The target is the META domain-containing protein from Aquimarina.

Target sequence: MKYSFSITFLALLLLINCNSTSSAKQDKTLTPNQSEPDGTYLVTKLYGEDVSEHKLTIVFDSEKKTISGFSGCNTYSCGYTIEKENISFGLPMYSKMYCAKTDQLEKDFFKALSETQLKNTNKSLLKLSNNTTEAIVAKKEQ

Starting binder sequence: GKEYFEIKAENKNGKVKYFRINDDGDVEKIDKVDKKYFYMEYDPDESEKQLRKTIAKQAKTLKKQ

Co-folded model of the target and the binder:
């Protein structure tokens, strides 16, 4: 059961009272940030699990259209293509170390990258998802 | 120095290609790698020319770290 509680929707009832005052032509108060990500992000969630202790990183180089970082045991790099919210990562290149404790984490991380079709960025957060799963949440390192 | 990386590239059908890249970014196909190498998977439908470009870009990014 990977669901938010229905009780959390009680806080949303207050938001419903204000929906008639939304800005013209934008009924939704939040729009996805479409700016291209750049710099270092620290992964906090992977398939809904808090993975902050593992120090996974995604470093965007928006000029070369690559990411790189630490994948749990190895360093890695990956090319990407991007158009607004649509992003696709290529196959990773990585060092060949084996760490029994983080082997599955690393596989899940690369799987999450390979399944990514959409990004949502703002100044502090990066979310990578497809139409059914938001596999990666990361926060920008200042 | 004249440093280089060795890369083992394997496609989903198990076919393996080996490359090395020097400090100048030149990618050369080789017959085998030593113990210390980087790994990547490649698309069997991708041309070798494109694969070499991908290797050059990604290995250079890794070296920068």
């Amino acid at each position: 059961m990977k669901y938010s509680f229905s009780i959390t929707f009680l806080a949303l009832l207050l938001l419903i009272n204000c929906n008639s005052t939304s800005s013209a032509k934008q009924d939704k108060t939040l729009t996805p940030n479409q700016s291209e990500p750049d710099g270092t992000y620290l992964v906090t969630k992977l398939y809904g699990e808090d993975v902050s202790e593992h120090k996974l990183t995604i470093v965007f180089d928006s000029e070369k259209k690559t990411i790189s970082g630490f994948s749990g045991c190895n360093t890695y790099s990956c090319g990407y293509t991007i158009e607004k919210e649509n992003i696709s990562f290529g196959l990773p290149m990585y060092s060949k170390m084996y760490c029994a404790k983080t082997d599955q984490l690393e596989k899940d991380f690369f799987k999450a990258l390979s399944e990514t079709q959409l990004k949502n960025t703002n100044k502090s957060l990066l979310k990578l998802s497809n139409n059914t799963t938001e596999a990666i949440v990361a926060k920008k390192e200042q | 120095g004249k440093e280089y990386f060795e890369i083992k590239a394997e496609n989903k059908n198990g076919k393996v290609k080996y490359f090395r890249i020097n400090d100048d970014g030149d990618v050369e196909k080789i017959d085998k790698v030593d113990k210390k190498y980087f790994y990547m998977e490649y698309d069997p439908d991708e041309s070798e020319k494109q694969l070499r470009k991908t290797i050059a870009k990604q290995a250079k990014t890794l070296k920068k770290q």

All structures and binding outcomes here are computed, and none has been checked by experiment.

## Variant 1: Q58E

Q58, on the binder's helix, hydrogen bonds to the backbone of target S77 and L91 and lies against S77, C78 and M93. With Q58E, predicted affinity is lower. The glutamate keeps the packing but trades those side-chain bonds for one to the backbone of target M93. The two residues are nearly the same shape, so the likely cost is the added charge or the lost amide donor.

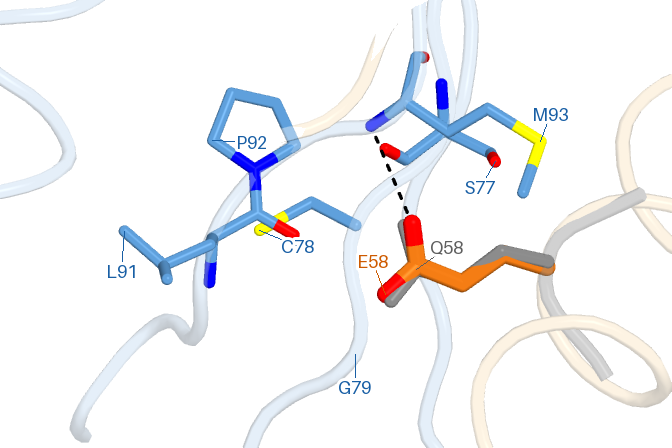
Q58E near target S77, L91 and M93, with the old side chain gray, the new one orange and target residues blue. Only one of the repeated predictions is pictured each time, with dashes for its possible hydrogen bonds; only those that persist from model to model count as bonds in the text.

## Variant 2: Y42M+Q58D

Binder Y42, in a loop, only grazes target L91, while Q58 bonds to S77 and L91. The pair of mutations is strongly disfavored by the calculation. M42 stays peripheral, and D58 hydrogen bonds to target S77 but no longer to the target backbone. A new backbone bond between binder Y37 and target K96 does not compensate. An acid at 58 is again suspect, though Y42M may contribute.

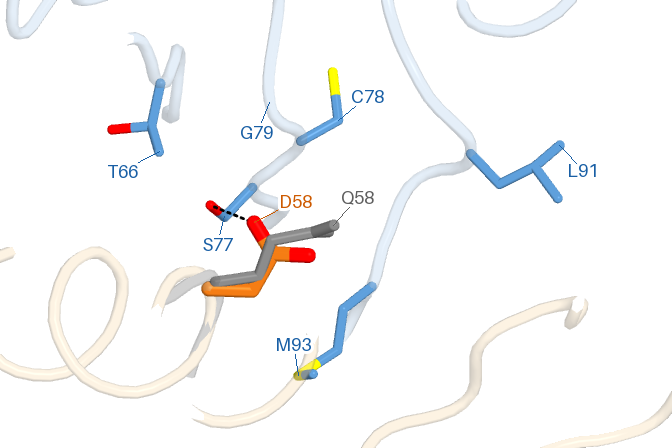
Q58D beside target S77, C78 and M93, with the old binder laid onto the new pose.

## Variant 3: I7R+D43E

I7, on the binder's first strand, rests on target M93, and loop residue D43 just reaches L91. Predicted binding is far weaker after these mutations. The model cannot place the binder reliably, so there are no new contacts to read. A long, charged arginine plausibly suits the nonpolar methionine poorly, but its effect cannot be separated from that of D43E.

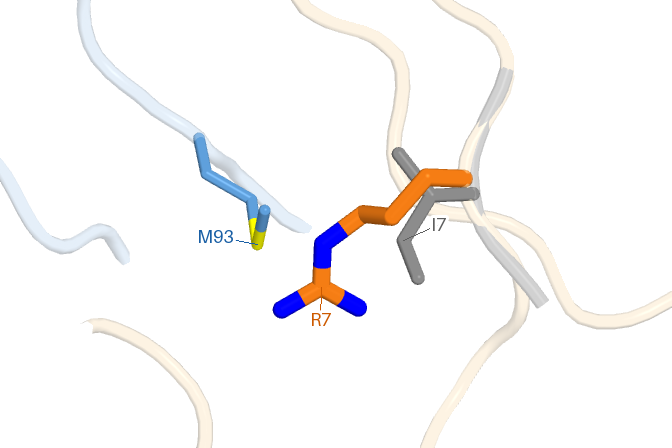
I7R next to target M93, with the variant laid onto the earlier design's pose.

## Variant 4: F38K+M40Y

Both positions lie on the binder's fourth strand, where F38 covers target M93, Y94 and S95 and M40 touches M93. This variant is much less likely to bind, by the model. K38 keeps the same neighbors and Y40 spreads onto target L91 and P92, while binder E41 loses L91 and binder L62 loses S77. Added charge, added bulk or both may disturb the fit around M93.

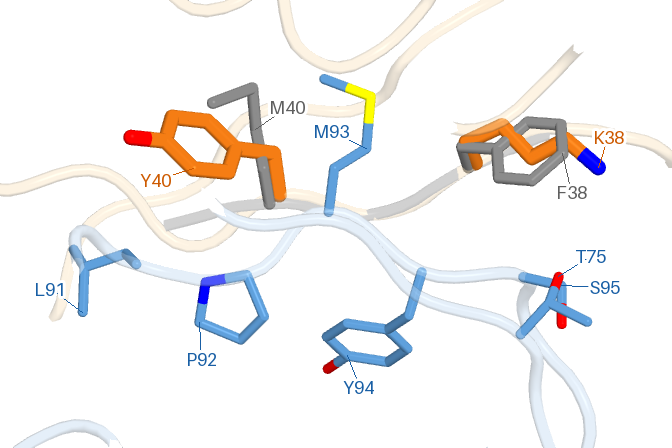
F38K+M40Y along target L91, P92, M93, Y94 and S95.

## Variant 5: F38I

This mutation alone removes the ring that lies across target M93, Y94 and S95. Predicted affinity drops sharply, and no dependable binding mode emerges. Isoleucine is hydrophobic and well suited to strands, so those properties are apparently not enough. The position probably needs the reach and flat face of phenylalanine.

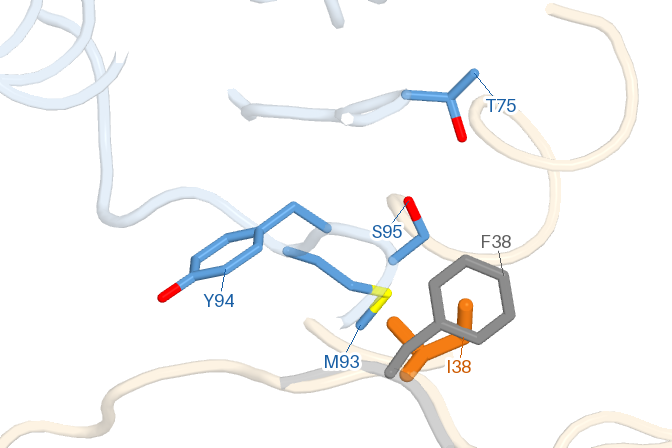
F38I with target T75, M93, Y94 and S95.

## Variant 6: I55L+L62S

On the binder's helix, I55 touches target M93, and L62 sits against T75, Y76, S77 and M93. The combination is predicted to be very harmful, leaving the binder's placement uncertain. Serine gives up most of leucine's nonpolar surface, which makes L62S the likelier cause, although the more conservative I55L is not tested alone.

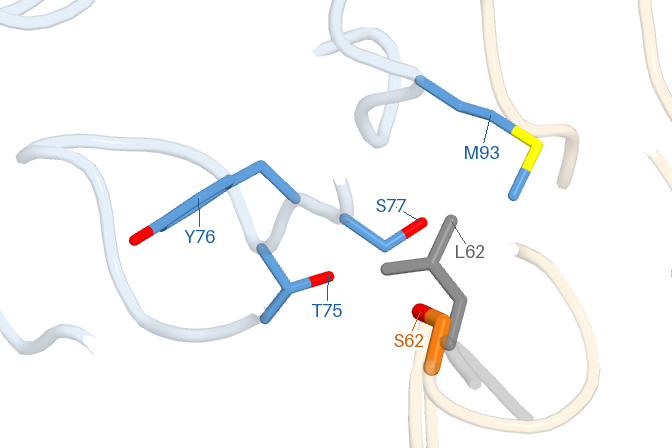
L62S facing target T75, Y76, S77 and M93.

## Variant 7: E41Y

E41, on the binder's fourth strand, leans on target L91. The calculation disfavors tyrosine here. Y41 touches the same leucine and finds no new partner. An aromatic ring beside a leucine seems chemically reasonable, and the contacts do not explain the loss.

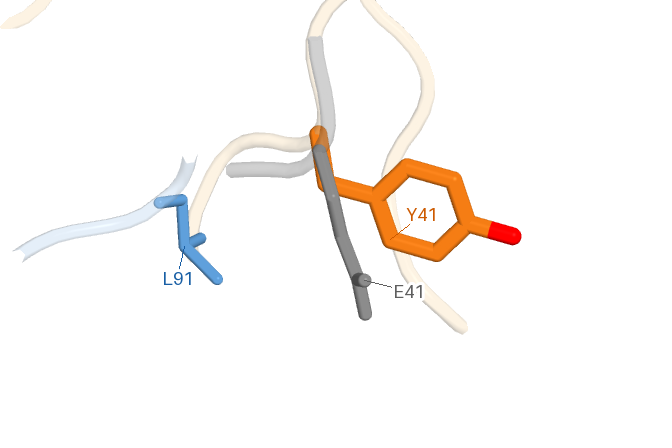
E41Y beside target L91.

## Variant 8: F38K+Q58Y

In the incumbent, still the starting design, F38 covers target M93 through S95, and Q58 bonds to the backbone of S77 and L91. Predicted binding is weaker with both replaced. K38 retains its neighbors, while Y58 reaches target G79 and bonds to its backbone. The penalty is smaller than for F38K+M40Y, but neither variant shows what the lysine costs by itself.

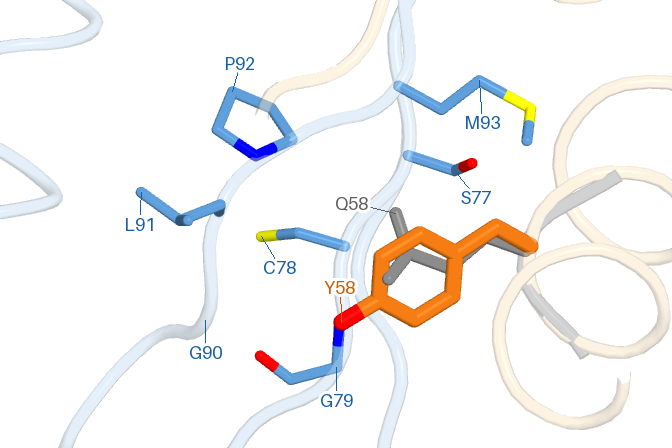
Q58Y among target S77, C78, G79 and M93.

## Variant 9: Y37W+L62Y

Binder loop residue Y37 lies against target K96, and L62 occupies the surface formed by T75, Y76, S77 and M93. Enlarging both makes the design far less likely to bind, by the model. No trustworthy complex is predicted. Crowding at either site is a possible reason.

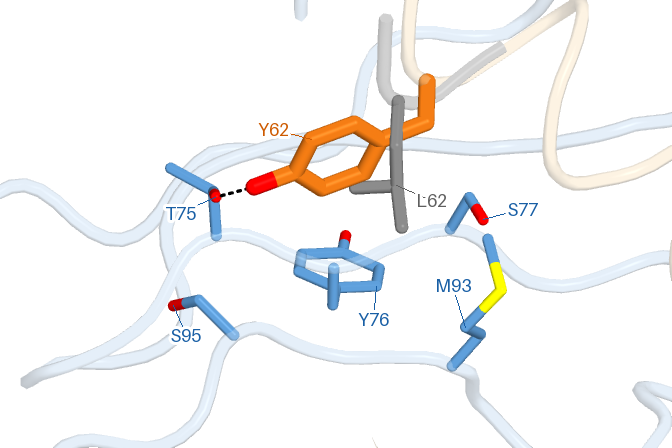
L62Y near target T75, Y76, S77 and M93.

## Variant 10: Q58N

This mutation shortens the amide side chain that bonds to the backbone of target S77 and L91. Predicted affinity is higher, and the variant becomes the incumbent, so Q58N is carried forward.

N58 hydrogen bonds to the side chain of target S77 and the backbone of C78, and it still touches M93. Elsewhere, binder Y37 gains a backbone bond with target K96, and binder L62 comes off M93. The shorter amide may let the helix settle more comfortably on the target strand. The similarly sized D58 also comes with the K96 bond yet fares badly alongside Y42M, which suggests that a neutral hydrogen bond donor matters as well as length.

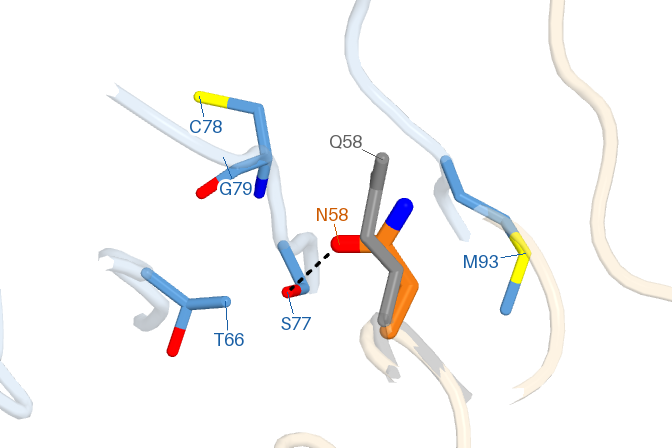
Q58N by target S77, C78 and M93, with the old binder laid onto the new pose.

## Variant 11: Y4L+K57Y

Binder Y4 is a loop residue with no lasting target contact, while K57 on the helix rests against target K64 and T66. Relative to the new incumbent, the pair is predicted to be harmful. L4 remains out of contact, and Y57 only brushes T66. Losing the flexible lysine's packing could explain this, as could an effect of Y4L on the binder's own fold.

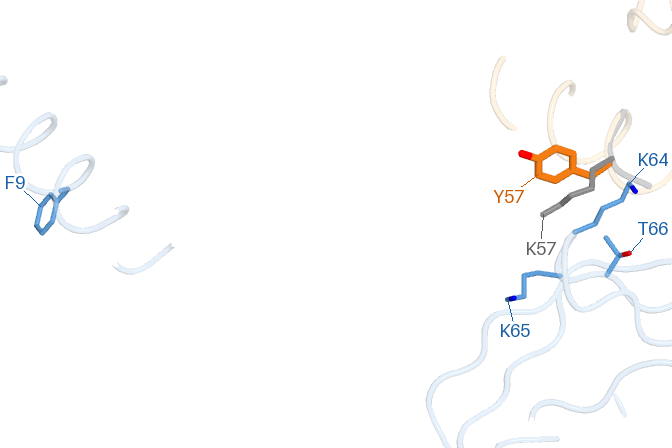
K57Y near target K64, K65 and T66.

## Variant 12: Y39V+L62M

Binder Y39 pairs backbone to backbone with target Y94 and lies against Y94 and K96, while L62 now touches Y76 and S77. Predicted binding becomes much weaker. V39 keeps the same partners, M62 adds target T75 and M93, and binder Q65 gains a bond to the Y76 backbone, but Y37 loses its bond to target K96. The smaller valine may bury less surface, though the contacts do not clearly account for so large a drop.

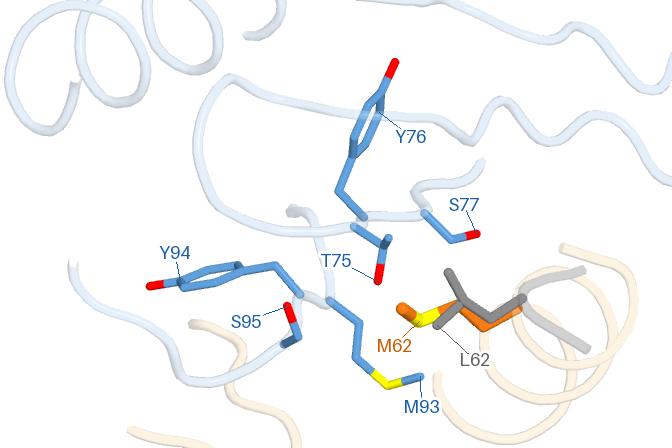
L62M against target T75, Y76, S77 and M93.

## Variant 13: Y42S+Q65F

Y42 skims target L91, and Q65, at the binder's C-terminus, hydrogen bonds to target S68. This variant is disfavored by the calculation. S42 remains marginal and F65 finds no stable contact. Binder L62 regains target M93, while Y37 loses its bond to target K96. Phenylalanine cannot replace glutamine's polar interaction, which may be part of the cost.

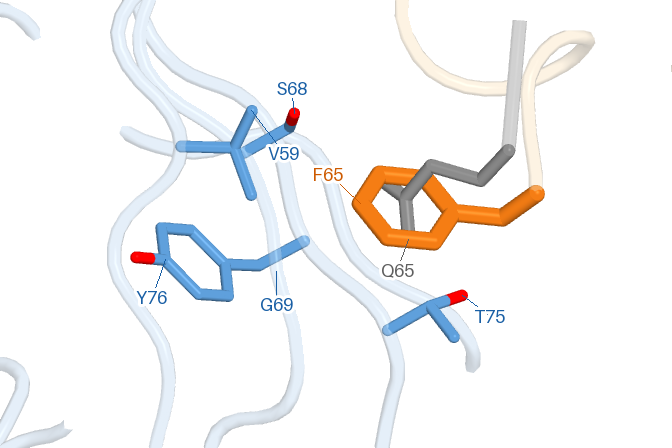
Q65F with target S68, G69, T75 and Y76.

## Variant 14: L62Y

The leucine against target Y76 and S77 becomes tyrosine, this time with no accompanying mutation. Predicted affinity is far lower. Y62 hydrogen bonds to the backbone of target T75, Y76 and M93, but binder I7 loses its contact with M93. The large polar ring probably wedges into a space better filled by leucine, at a price the new bonds cannot repay.

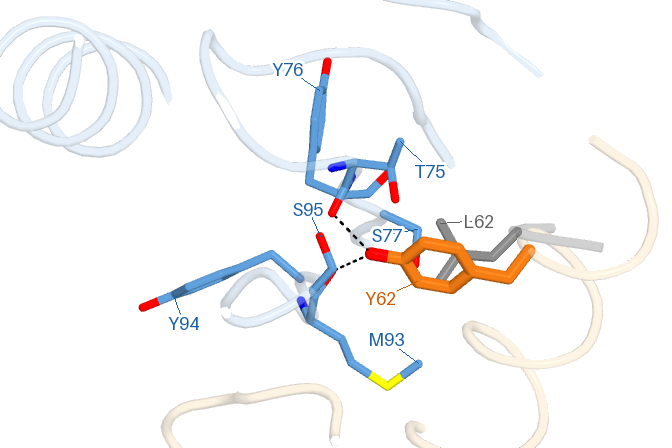
L62Y among target T75, Y76, S77 and M93.

## Variant 15: Y37V+Q65K

Binder Y37 both packs against target K96 and shares a backbone bond with it, and binder Q65 bonds to target S68. The calculation strongly disfavors replacing them. V37 preserves the backbone bond without the packing, and the new lysine has no steady partner. Each mutation removes a side-chain interaction, so either or both could be responsible.

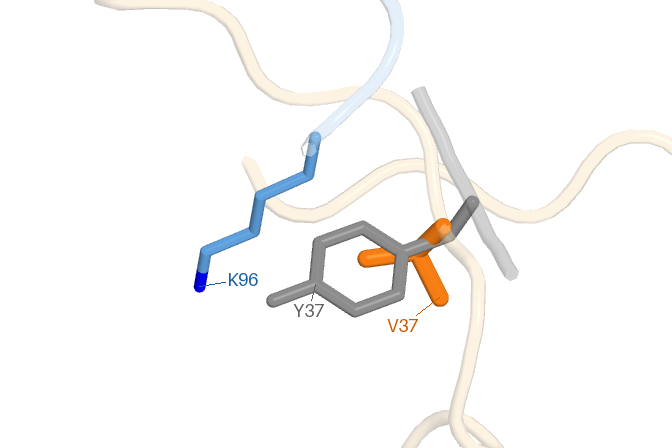
Y37V beside target K96.

## Variant 16: K29E

K29, on the binder's third strand, makes no persistent contact with the target. Reversing its charge is predicted to be harmless but no improvement, so the incumbent stays. E29 is likewise away from the interface. The backbone bond between binder Y37 and target K96 disappears here too, suggesting that its loss alone does not explain the earlier penalties.

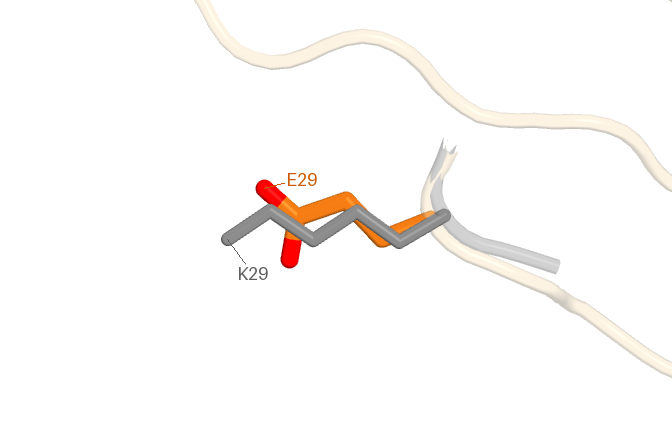
K29E, with no target residue close enough to be drawn.

## Variant 17: F38Q+K57V

Binder F38 spans target M93, Y94 and S95, and K57 lies along target K64 and T66. With these mutations the design is much less likely to bind, by the model. Q38 holds only M93, and V57 merely grazes target K65, T66 and G79. Binder N58 also rearranges, losing its bond to the C78 backbone. Thinner packing at both sites is the likely cause, in line with the other replacements of F38 and K57.

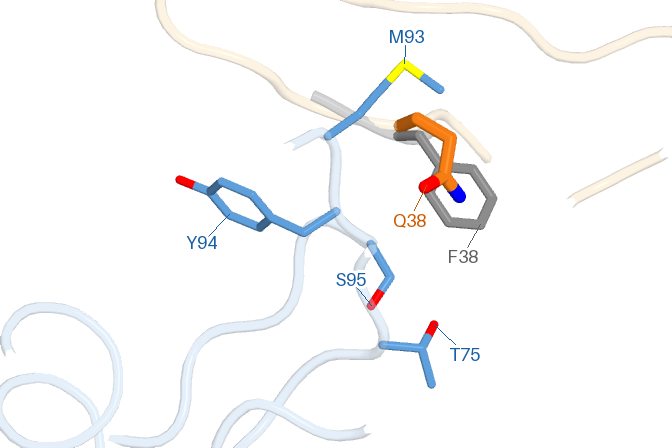
F38Q facing target M93, Y94 and S95.

## Variant 18: Y42W

Binder Y42 has only a glancing contact with target L91. Tryptophan leaves predicted binding about the same and is not kept. W42 hardly reaches L91 either, so the larger ring apparently adds no useful interface.

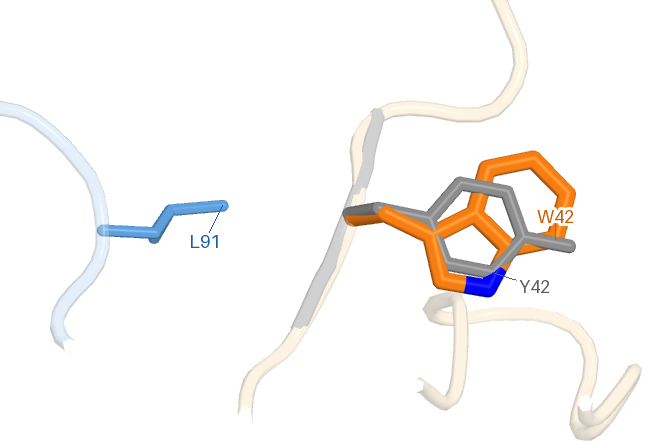
Y42W near target L91.

## Variant 19: I7V+T61A

Binder I7 touches target M93, while T61 on the helix hydrogen bonds to target T66 and contacts T66 and S77. Trimming both is favored by the calculation, and this variant becomes the incumbent.

V7 still reaches M93, and A61 rests on T66 without the hydrogen bond. A close approach between the like charges of binder K64 and target K64 also disappears. Smaller side chains may allow a better seating with less repulsion, but neither mutation can be credited alone.

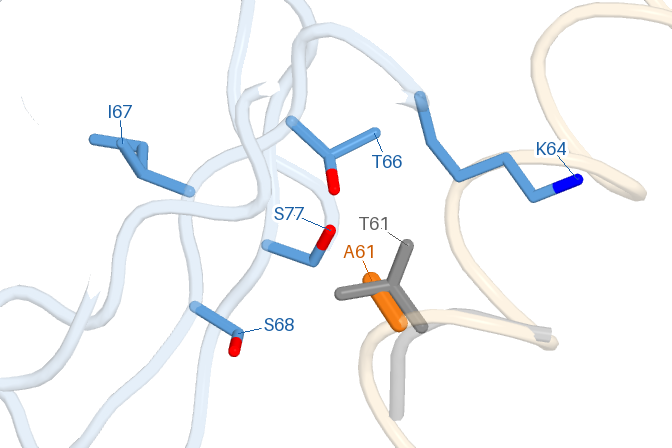
T61A with target K64, T66 and S77.

## The resulting design

The best design is I7V+Q58N+T61A, with a confidently modelled interface and much stronger predicted binding than the start.

Final binder sequence: GKEYFEVKAENKNGKVKYFRINDDGDVEKIDKVDKKYFYMEYDPDESEKQLRKTIAKNAKALKKQ

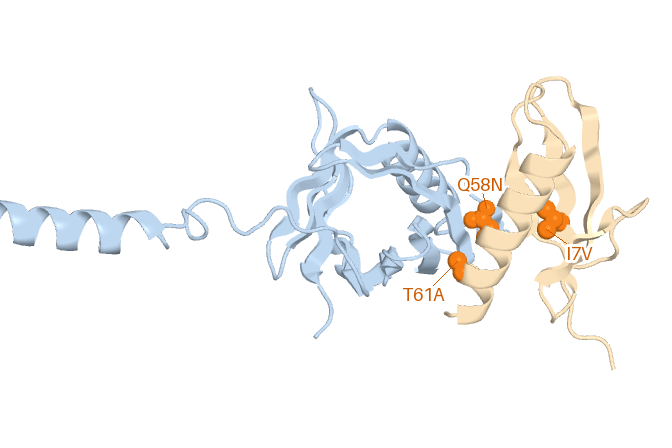
The whole final complex, with the target pale blue, the binder pale orange and the side chains changed by I7V+Q58N+T61A as orange spheres.

## What this target wants

The predictions favor a binder that surrounds target M93 with moderately sized nonpolar side chains, here V7, M40 and I55, and pairs a strand with target Y94. Along that stretch they favor keeping the binder aromatics Y37, F38 and Y39 against target Y94, S95 and K96. The evidence is clearest for F38, since the others change only in pairs.

On the binder's helix, the preference is for a short neutral amide at 58 to bond with target S77 and C78, and for leucine at 62 against T75, Y76 and S77. Alanine suffices at 61, at least alongside V7. Long polar residues complete the rim in the final model: binder K57 bonds to the backbone of target K64, binder K64 forms a salt bridge with target D61, and binder Q65 bonds to the backbone of target Y76.

The calculations argue against an acid at 58, tyrosine at 41 or 62, and loss of the ring at 38. Less directly, they also argue against placing charged side chains on target M93. Binder positions 29 and 42 tolerate the single mutations tried but show no predicted gain.